# Substitutions in a nanobody against a TraR/DksA family regulator

The surface this nanobody covers on its target, a TraR/DksA family transcriptional regulator from Rhizobacter sp., consists mainly of the end of a helix and the cysteine-containing loop that follows it. All structures and binding outcomes described here are computed, and none has been tested by experiment.

Target sequence: MSPLTAQQTRSLELLLIEREKQLDAEIASARDATRQRNDARLGDVTDRKEGADQDVTEEVAEAETGRDITELNAVQAARLRLGAGLYGRCLDCAEPIAYARLQAQPAASRCARCQTGHEEKLGQQR

Starting nanobody: QVQLQESGGGLVQPGGSLRLSCAASGTTLGLYLTGWYRQAPGKERELVASIFKNGKTNYAESVEGRFTISRDNVKNTLYLQMNSLKPEDTAMYYCRDFDNMSWGQGTQVTVSS

Structure prediction before any mutation:
């Protein structure tokens, strides 16, 4: 597997910057929506079923925000590796990550082989 | 919650040696890329050494041959052995887990004649 060229690295950096911007906006929007639901709930104590529906809605929104925060952390970690000259190397085996893989997933920290092993361990923990 | 505690810094003469330690809690250092950064006054933080999960290492050109990074997975501790220290190595040194965004408090290394 060949190391990234300087041009490839700059292209991937732009993708990381744009994704970080998108995730920041999505998280901010989710926080605004949660605030609005909380304001509405505090002002309306009329229906136990309505409260239960809002609890389910909040749980789904928290899960979506949690996934966005997890990805934001991964994007920020990838940008840190980029500034350190380590971007594009697998965390587990130190070998180059394929450019095509990084194009599809700029925040990827593992080569395809090591990512499969990582996912098998997660599946076994479930 | 990940916490990193650096130690081992101090004042040394040029040519001297120091060994920095980084004790980690809330994470397992052997599962991730980890390393040491330094920040001299008025400069940006720079990576000086890193160690991959599989034990491969990487060094900044300015410290290669003089510094050695290592990891003790039993103690969950990252080390930086610094030999042949120069005044240019004077900086606050930080360890880092590259999968997390947290920084420790750092440990000061001062190399002065």
């Amino acid at each position: 597997m060949s190391p990234l060229t300087a041009q490839q690295t700059r292209s991937l950096e732009l993708l990381l910057i744009e994704r970080e911007k998108q995730l920041d906006a999505e998280i901010a929007s989710a926080r605004d929506a949660t605030r609005q639901r909380n304001d509405a709930r505090l002002g309306d104590v009329t229906d136990r079923k309505e409260g239960a529906d809002q609890d389910v809605t909040e749980e789904v929104a928290e899960a979506e925000t949690g996934r966005d925060i997890t990805e934001l952390n991964a994007v920020q970690a990838a940008r840190l590796r980029l500034g350190a000259g380590l971007y594009g190397r697998c965390l587990d085996c130190a070998e180059p990550i394929a450019y095509a893989r990084l194009q599809a997933q700029p925040a990827a920290s593992r080569c395809a082989r090591c990512q499969t092993g990582h996912e098998e361990k997660l599946g076994q923990q479930r | 919650q990940v916490q990193l505690q650096e130690s081992g810094g101090g004042l040394v003469q040029p040519g001297g040696s120091l060994r920095l330690s980084c004790a980690a809690s809330g994470t397992t250092l052997g599962l991730y890329l980890t390393g040491w950064y330094r920040q001299a006054p008025g400069k940006e933080r720079e990576l000086v050494a890193s160690i991959f999960k599989n034990g491969k290492t990487n060094y900044a050109e300015s410290v290669e041959g003089r510094f050695t990074i290592s990891r003790d997975n039993v103690k969950n501790t990252l080390y930086l052995q610094m030999n042949s220290l120069k005044p240019e190595d004077t900086a606050m040194y930080y360890c880092r887990d590259f999968d997390n965004m947290s920084w420790g408090q750092g440990t000061q290394v001062t190399v002065s004649s």

Residues are numbered sequentially along each chain, not by an antibody scheme. In the starting model, the binder's CDR3 lies against target Gln76, Leu80 and Leu86, CDR1 meets Leu86 and Leu91, and CDR2 follows the target loop from Arg89 to Glu95. Each trial modifies the baseline, the best design up to that point, and is compared with it.

Trial 1. Following Phe52→Val, the binder is predicted to hold the target far less tightly. The CDR2 phenylalanine rests against four residues of the target loop: Arg89, Cys90, Leu91 and Ala94. With valine, no reliable bound arrangement emerges, probably because its short, branched side chain cannot span the surface that the ring covers. The starting design remains the baseline.

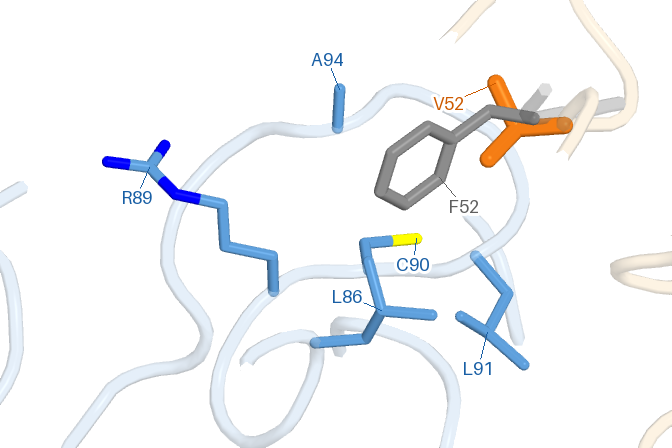
Phe52→Val beside target Arg89, Cys90, Leu91 and Ala94, with the old side chain in gray, the new one in orange and target residues in blue. Each close-up shows one of several predicted models, with close polar atoms joined by dashes; the text counts only contacts that most of the models share.

Trial 2. According to the structural model, Asn58→Asp + Met101→Gln increases binding. In CDR2, position 58 exchanges a contact with target Leu86 for a salt bridge to Arg89. In CDR3, Gln101 keeps the methionine's contact with target Gln76, adds a hydrogen bond to it and reaches Leu80. The new polar pairings plausibly outweigh the loss of a salt bridge between binder Lys53 and target Asp92, although the two contributions cannot be separated. Both substitutions enter the baseline.

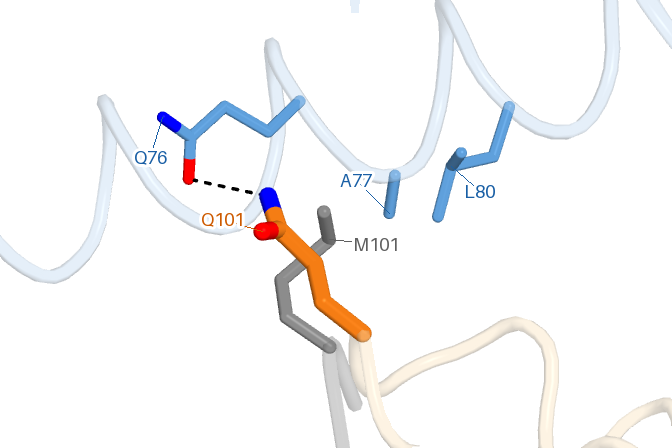
Met101→Gln with target Gln76, Ala77 and Leu80.

Trial 3. In the predictions, Arg96→Glu + Asn100→Ser appears to compromise binding severely. Both positions are in CDR3, where Arg96 leans on target Leu80 and Asn100 only grazes it. The variant cannot be placed on the target with confidence. Glutamate reverses the charge and shortens a side chain that lies against a leucine, which may be the greater disturbance, but neither change is tested alone. The pair is discarded.

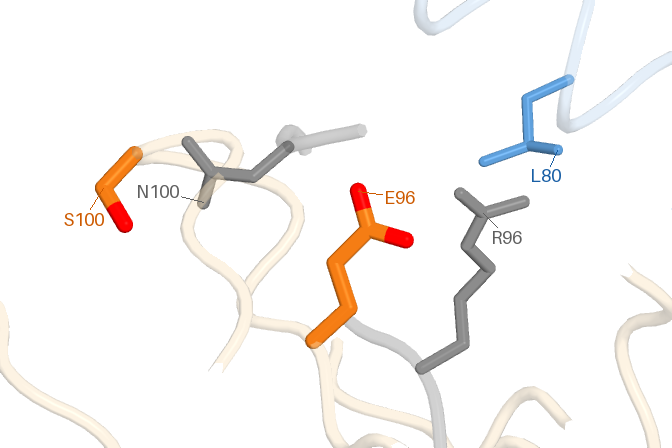
Arg96→Glu + Asn100→Ser near target Leu80.

Trial 4. Introducing Asp58→Tyr gives a predicted decline in binding. The tyrosine makes contact with target Met1 and Leu86, but as a neutral residue it cannot maintain the salt bridge to Arg89. The added packing seems to be worth less than the charge pair it replaces, and Asp58 stays.

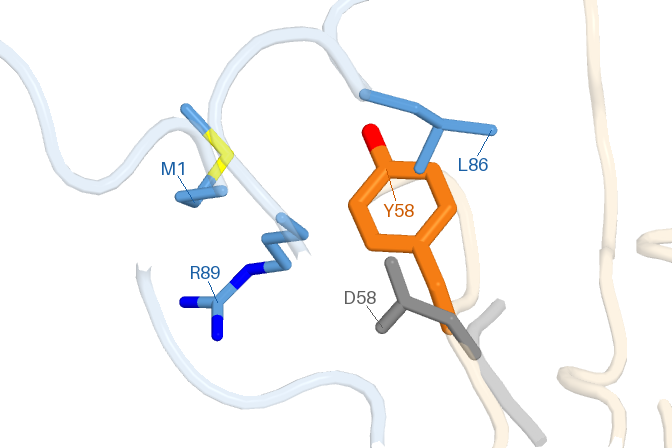
Asp58→Tyr with target Met1, Leu86 and Arg89.

Trial 5. After Phe52→Tyr, binding is expected to be much weaker. The substitution adds only a hydroxyl to the ring that covers target Arg89, Cys90, Leu91 and Ala94, yet the model no longer settles on a complex. The site may lack room for that group, or a partner to hydrogen-bond with it. Aromatic character alone appears insufficient, and the baseline keeps Phe52.

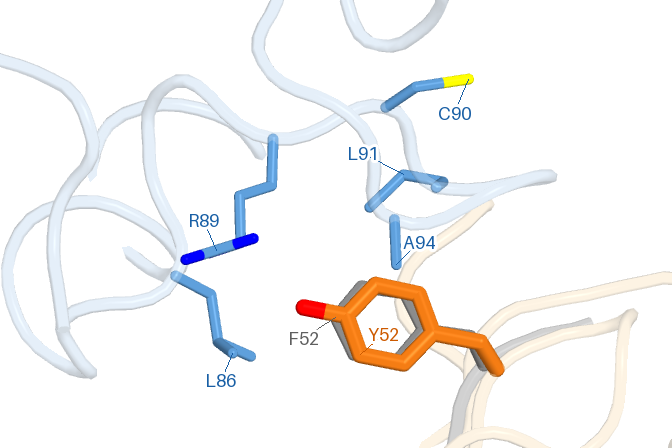
Phe52→Tyr against target Leu86, Arg89, Cys90, Leu91 and Ala94.

Trial 6. The model indicates that Phe98→Tyr decreases binding. In the baseline, this CDR3 ring touches target Ala84 and Leu86, where the helix gives way to the loop. Tyrosine retains only Leu86, and binder Phe52 also loses contact with target Cys90. A polar hydroxyl probably fits poorly on this nonpolar patch and nudges the neighboring packing. The substitution is not retained.

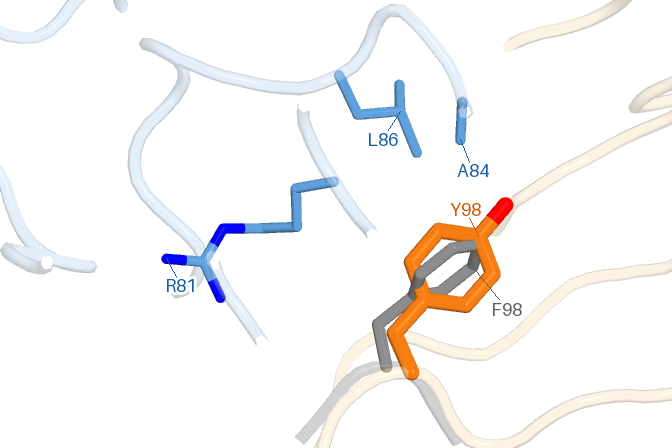
Phe98→Tyr with target Arg81, Ala84 and Leu86.

Trial 7. Asp58→Leu appears, by prediction, to impair binding greatly. Leucine removes the carboxylate that pairs with target Arg89, and no dependable model of the complex results. Although target Leu86 is close by, a hydrophobic side chain again seems a poor replacement for the acid. The baseline is unchanged.

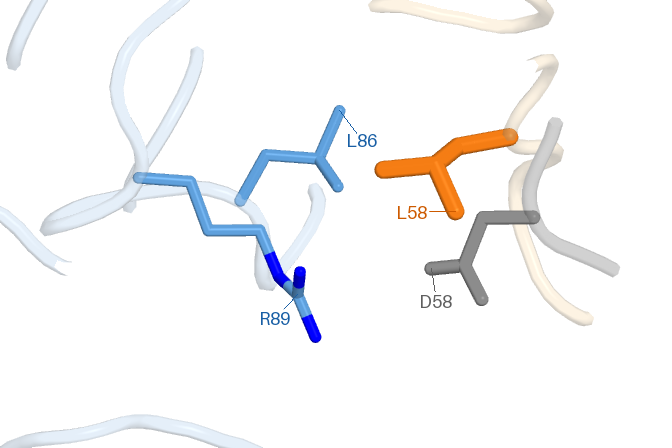
Asp58→Leu near target Leu86 and Arg89.

Trial 8. With Phe98→Met comes a steep decline in predicted binding. The ring that lies on target Ala84 and Leu86 becomes a flexible chain, and the binder's position becomes uncertain. Since methionine is also nonpolar, the result suggests that the patch needs the broad, rigid shape of phenylalanine. Phe98 is kept.

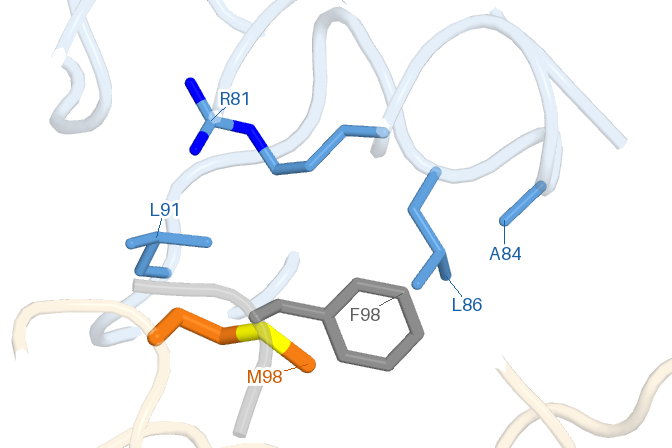
Phe98→Met with target Arg81, Ala84, Leu86 and Leu91.

Trial 9. Following Lys53→Met, the binder is expected to bind far less tightly. This CDR2 lysine forms a main-chain hydrogen bond with target Leu91 and lies against Asp92, with the like charge of target Lys121 nearby. The variant has no well-defined bound position. The contacts do not fully explain this, since methionine could keep the main-chain bond and would relieve the repulsion. A positive charge beside Asp92 may help even without a salt bridge. Lys53 stays.

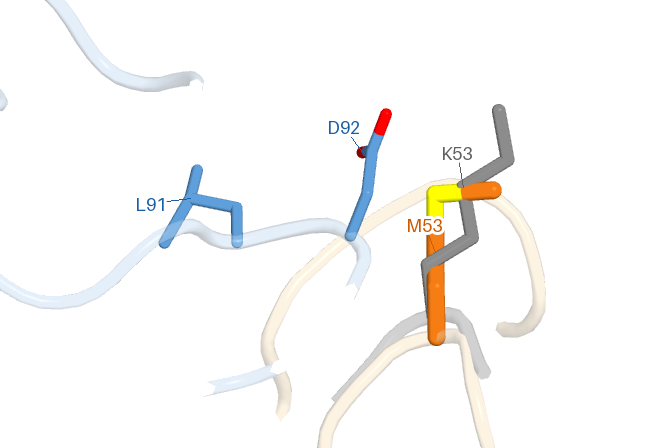
Lys53→Met beside target Leu91 and Asp92.

Trial 10. According to the model, Leu33→Met + Phe98→Leu sharply decreases binding. Leu33 in CDR1 contacts target Leu86 and Leu91, while Phe98 meets Leu86 and Ala84, so both changes affect the same hydrophobic patch. No convincing complex is obtained. Removal of the ring could be enough to explain this, given trial 8, leaving the effect of Met33 unknown. Neither is carried forward.

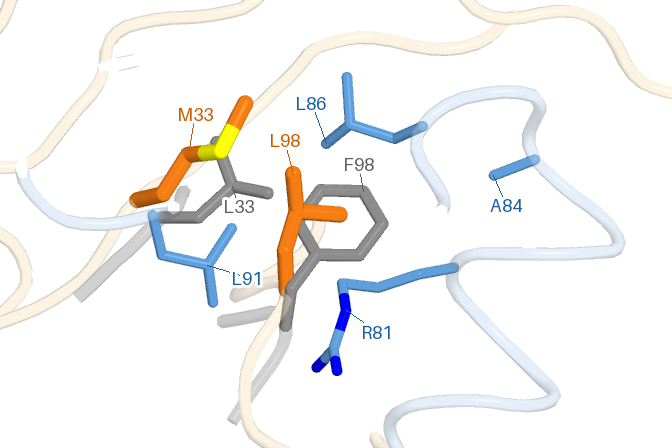
Leu33→Met + Phe98→Leu with target Arg81, Ala84, Leu86 and Leu91.

Trial 11. In the calculations, Asp58→Val + Phe98→Tyr + Asn100→Gln appears to compromise binding heavily. Valine cannot pair with target Arg89, tyrosine brings its hydroxyl back to the patch at Ala84 and Leu86, and glutamine lengthens a residue that hardly reaches Leu80. The model finds no trustworthy placement. Tyr98 alone is less damaging in trial 6, so the other changes probably add to the loss. All three are dropped.

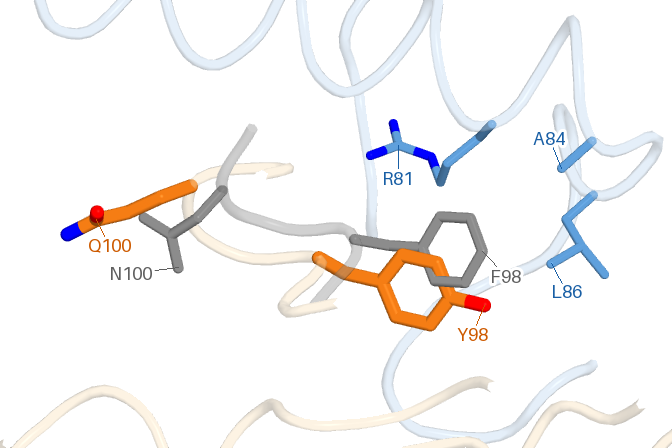
Phe98→Tyr + Asn100→Gln, superimposed on the baseline's pose, with target Arg81, Ala84 and Leu86.

Trial 12. Introducing Tyr32→Pro yields a predicted improvement in binding. The CDR1 tyrosine has no persistent contact with the target, whereas proline sits against Leu91. Binder Leu33 also gains a main-chain hydrogen bond with target Leu91, and binder Leu29 reaches target Lys121 and Leu122. Proline restricts backbone rotation, so it may hold CDR1 in a shape that brings these neighbors onto the surface. Pro32 joins the baseline.

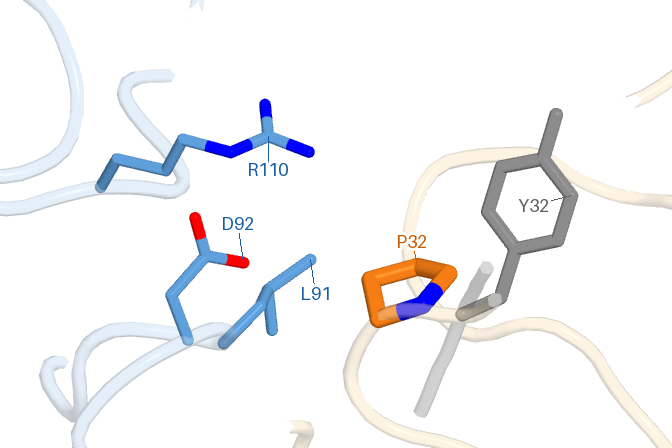
Tyr32→Pro with target Leu91, Asp92 and Arg110.

Trial 13. After Thr28→Tyr + Asp58→Trp, predicted binding is much weaker. Thr28 in CDR1 hydrogen-bonds to target Gln125, but tyrosine makes no lasting contact. Trp58 gives up the Arg89 salt bridge and lies on target Ala84 and Leu86. The binder shifts: its Tyr37 and Trp103 meet target Leu80, and its Arg96 bonds to the backbone of target Asn73. Meanwhile, binder Leu29 leaves target Lys121 and Leu122, and binder Leu33 leaves Leu86. The new contacts apparently fail to compensate, and the pair is rejected.

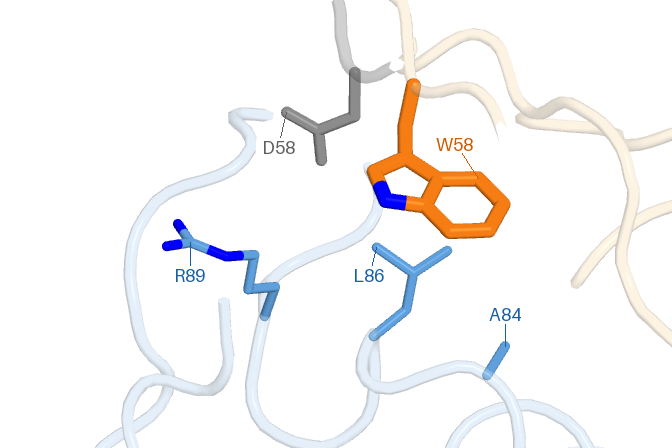
Asp58→Trp with target Ala84, Leu86 and Arg89.

Trial 14. The structural model indicates that Phe52→Glu greatly decreases binding. An acid replaces the ring lying on target Arg89, Cys90, Leu91 and Ala94, and no bound arrangement is well supported. Although Arg89 offers an opposite charge, glutamate covers little nonpolar surface and is costly to bury, which probably matters more here. The baseline retains Phe52.

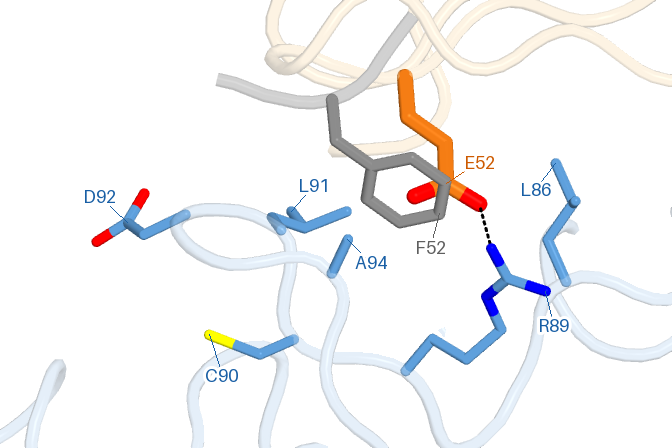
Phe52→Glu among target Leu86, Arg89, Cys90, Leu91, Asp92 and Ala94.

Trial 15. In the predictions, Lys53→Arg + Asp99→Glu + Gln101→Met appears to boost binding. Arg53 keeps the main-chain bond to target Leu91 and restores the salt bridge to Asp92, although it now lies near the like charge of Arg110. In CDR3, Glu99 preserves the aspartate's contact with target Leu91 and salt bridge to Arg110, but loses a hydrogen bond to Ser109. Met101 trades the hydrogen bond with target Gln76 for packing across Gln76, Ala77 and Leu80, and binder Phe98 also gains Leu80. Binder Pro32 loses its packing against target Leu91, and Leu33 its main-chain bond to it. The extra salt bridge and wider helix coverage may account for the gain, but no single change can be credited. All three enter the baseline.

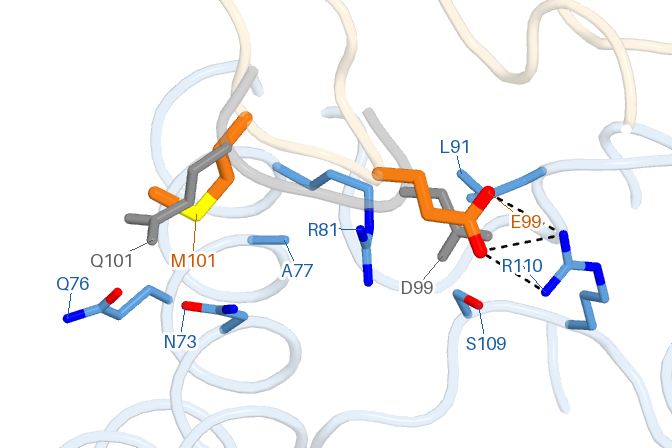
Asp99→Glu + Gln101→Met with target Gln76, Ala77, Leu91, Ser109 and Arg110.

Trial 16. Introducing Leu33→Ile + Phe52→Trp + Phe98→Leu brings a large predicted decline in binding. Ile33 keeps target Leu91 but loses Leu86. Trp52 picks up Leu86 while giving up Cys90 and Ala94. Leu98 retains only a backbone hydrogen bond to target Arg81, losing the ring's packing against Leu80, Arg81, Ala84 and Leu86. The salt bridge from binder Lys56 to target Glu95 also disappears. All three side chains remain hydrophobic, so poorer shape matching is the likely cause. None is retained.

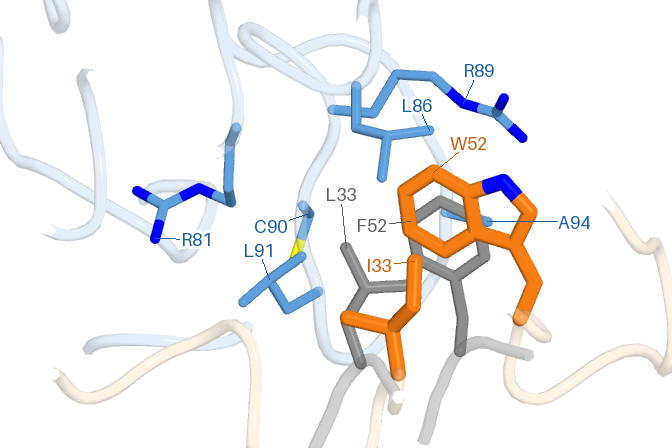
Phe52→Trp + Leu33→Ile with target Leu86, Arg89, Cys90, Leu91 and Ala94.

Trial 17. Following Ser50→Leu + Lys56→Ala, the binder is predicted to bind less tightly. In CDR2, Leu50 makes fuller contact with target Leu86 than serine does, but binder Leu33 loses that residue and binder Phe98 loses target Ala84, which suggests crowding. Ala56 cannot form the lysine's salt bridge to target Glu95 and only brushes Ala94. Either change could be responsible, and both are set aside.

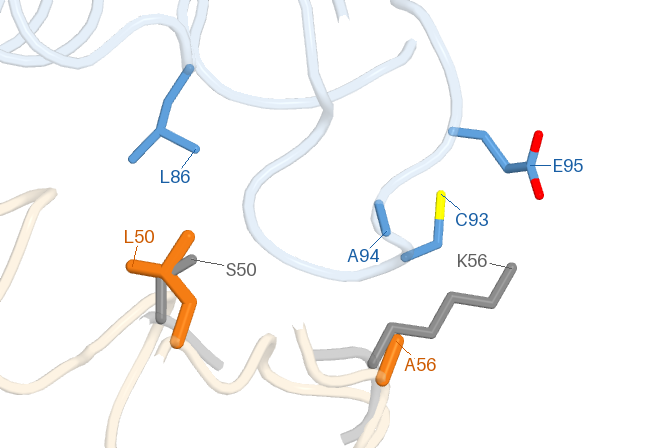
Lys56→Ala + Ser50→Leu with target Leu86, Cys93, Ala94 and Glu95.

Trial 18. According to the model, Pro32→Leu strongly decreases binding. Proline makes only marginal contact with target Leu91 in this baseline, and leucine makes no consistent contact. The larger changes occur elsewhere: binder Phe98 loses its backbone hydrogen bond to target Arg81, binder Glu99 loses its salt bridge to Arg110, and binder Lys56 approaches the like charge of Arg89. This supports the inference that proline acts mainly through loop shape. Pro32 stays.

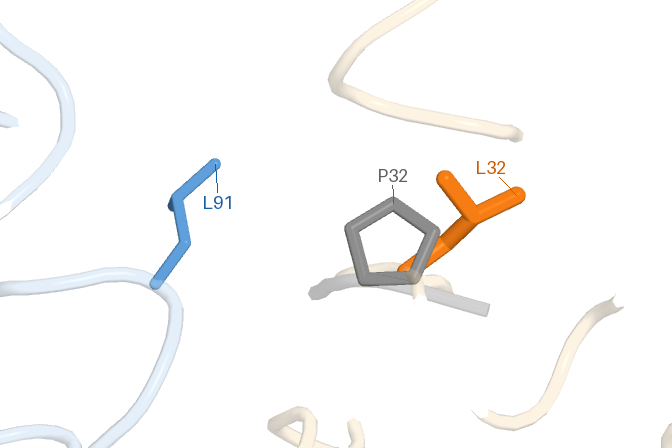
Pro32→Leu near target Leu91.

The best design overall is the one from trial 15. It differs from the start by Tyr32→Pro + Lys53→Arg + Asn58→Asp + Asp99→Glu, with position 101 back at methionine. Its interface is modelled with confidence, and its predicted binding is far better than that of the starting nanobody.

Final sequence: QVQLQESGGGLVQPGGSLRLSCAASGTTLGLPLTGWYRQAPGKERELVASIFRNGKTDYAESVEGRFTISRDNVKNTLYLQMNSLKPEDTAMYYCRDFENMSWGQGTQVTVSS

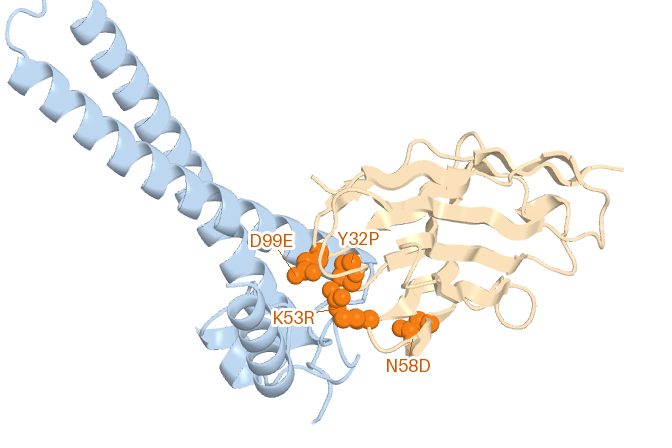
The final complex, with the target in pale blue, the binder in pale orange and side chains that differ from the start as orange spheres.

The predictions favor a closely fitted hydrophobic center. Binder Phe52 covers the target loop from Arg89 to Ala94, Phe98 covers the helix end and Leu86, and Leu33 spans Leu86 and Leu91. Each phenylalanine outperforms every replacement tested alone, including tyrosine. On the flanks, binder Arg96 and Met101 lie against the helix around target Leu80, and Leu29 reaches target Leu122. Proline is preferred at binder position 32, probably to shape CDR1.

Around this center, the models favor complementary charges: acids at binder positions 58 and 99 for target Arg89 and Arg110, and bases at 53 and 56 for target Asp92 and Glu95. Binder Arg53 and Asn54 also hydrogen-bond to the backbone of the target loop. The predictions argue against replacing either phenylalanine, exchanging the charge at 53 or 58 for nonpolar bulk, and giving up Pro32.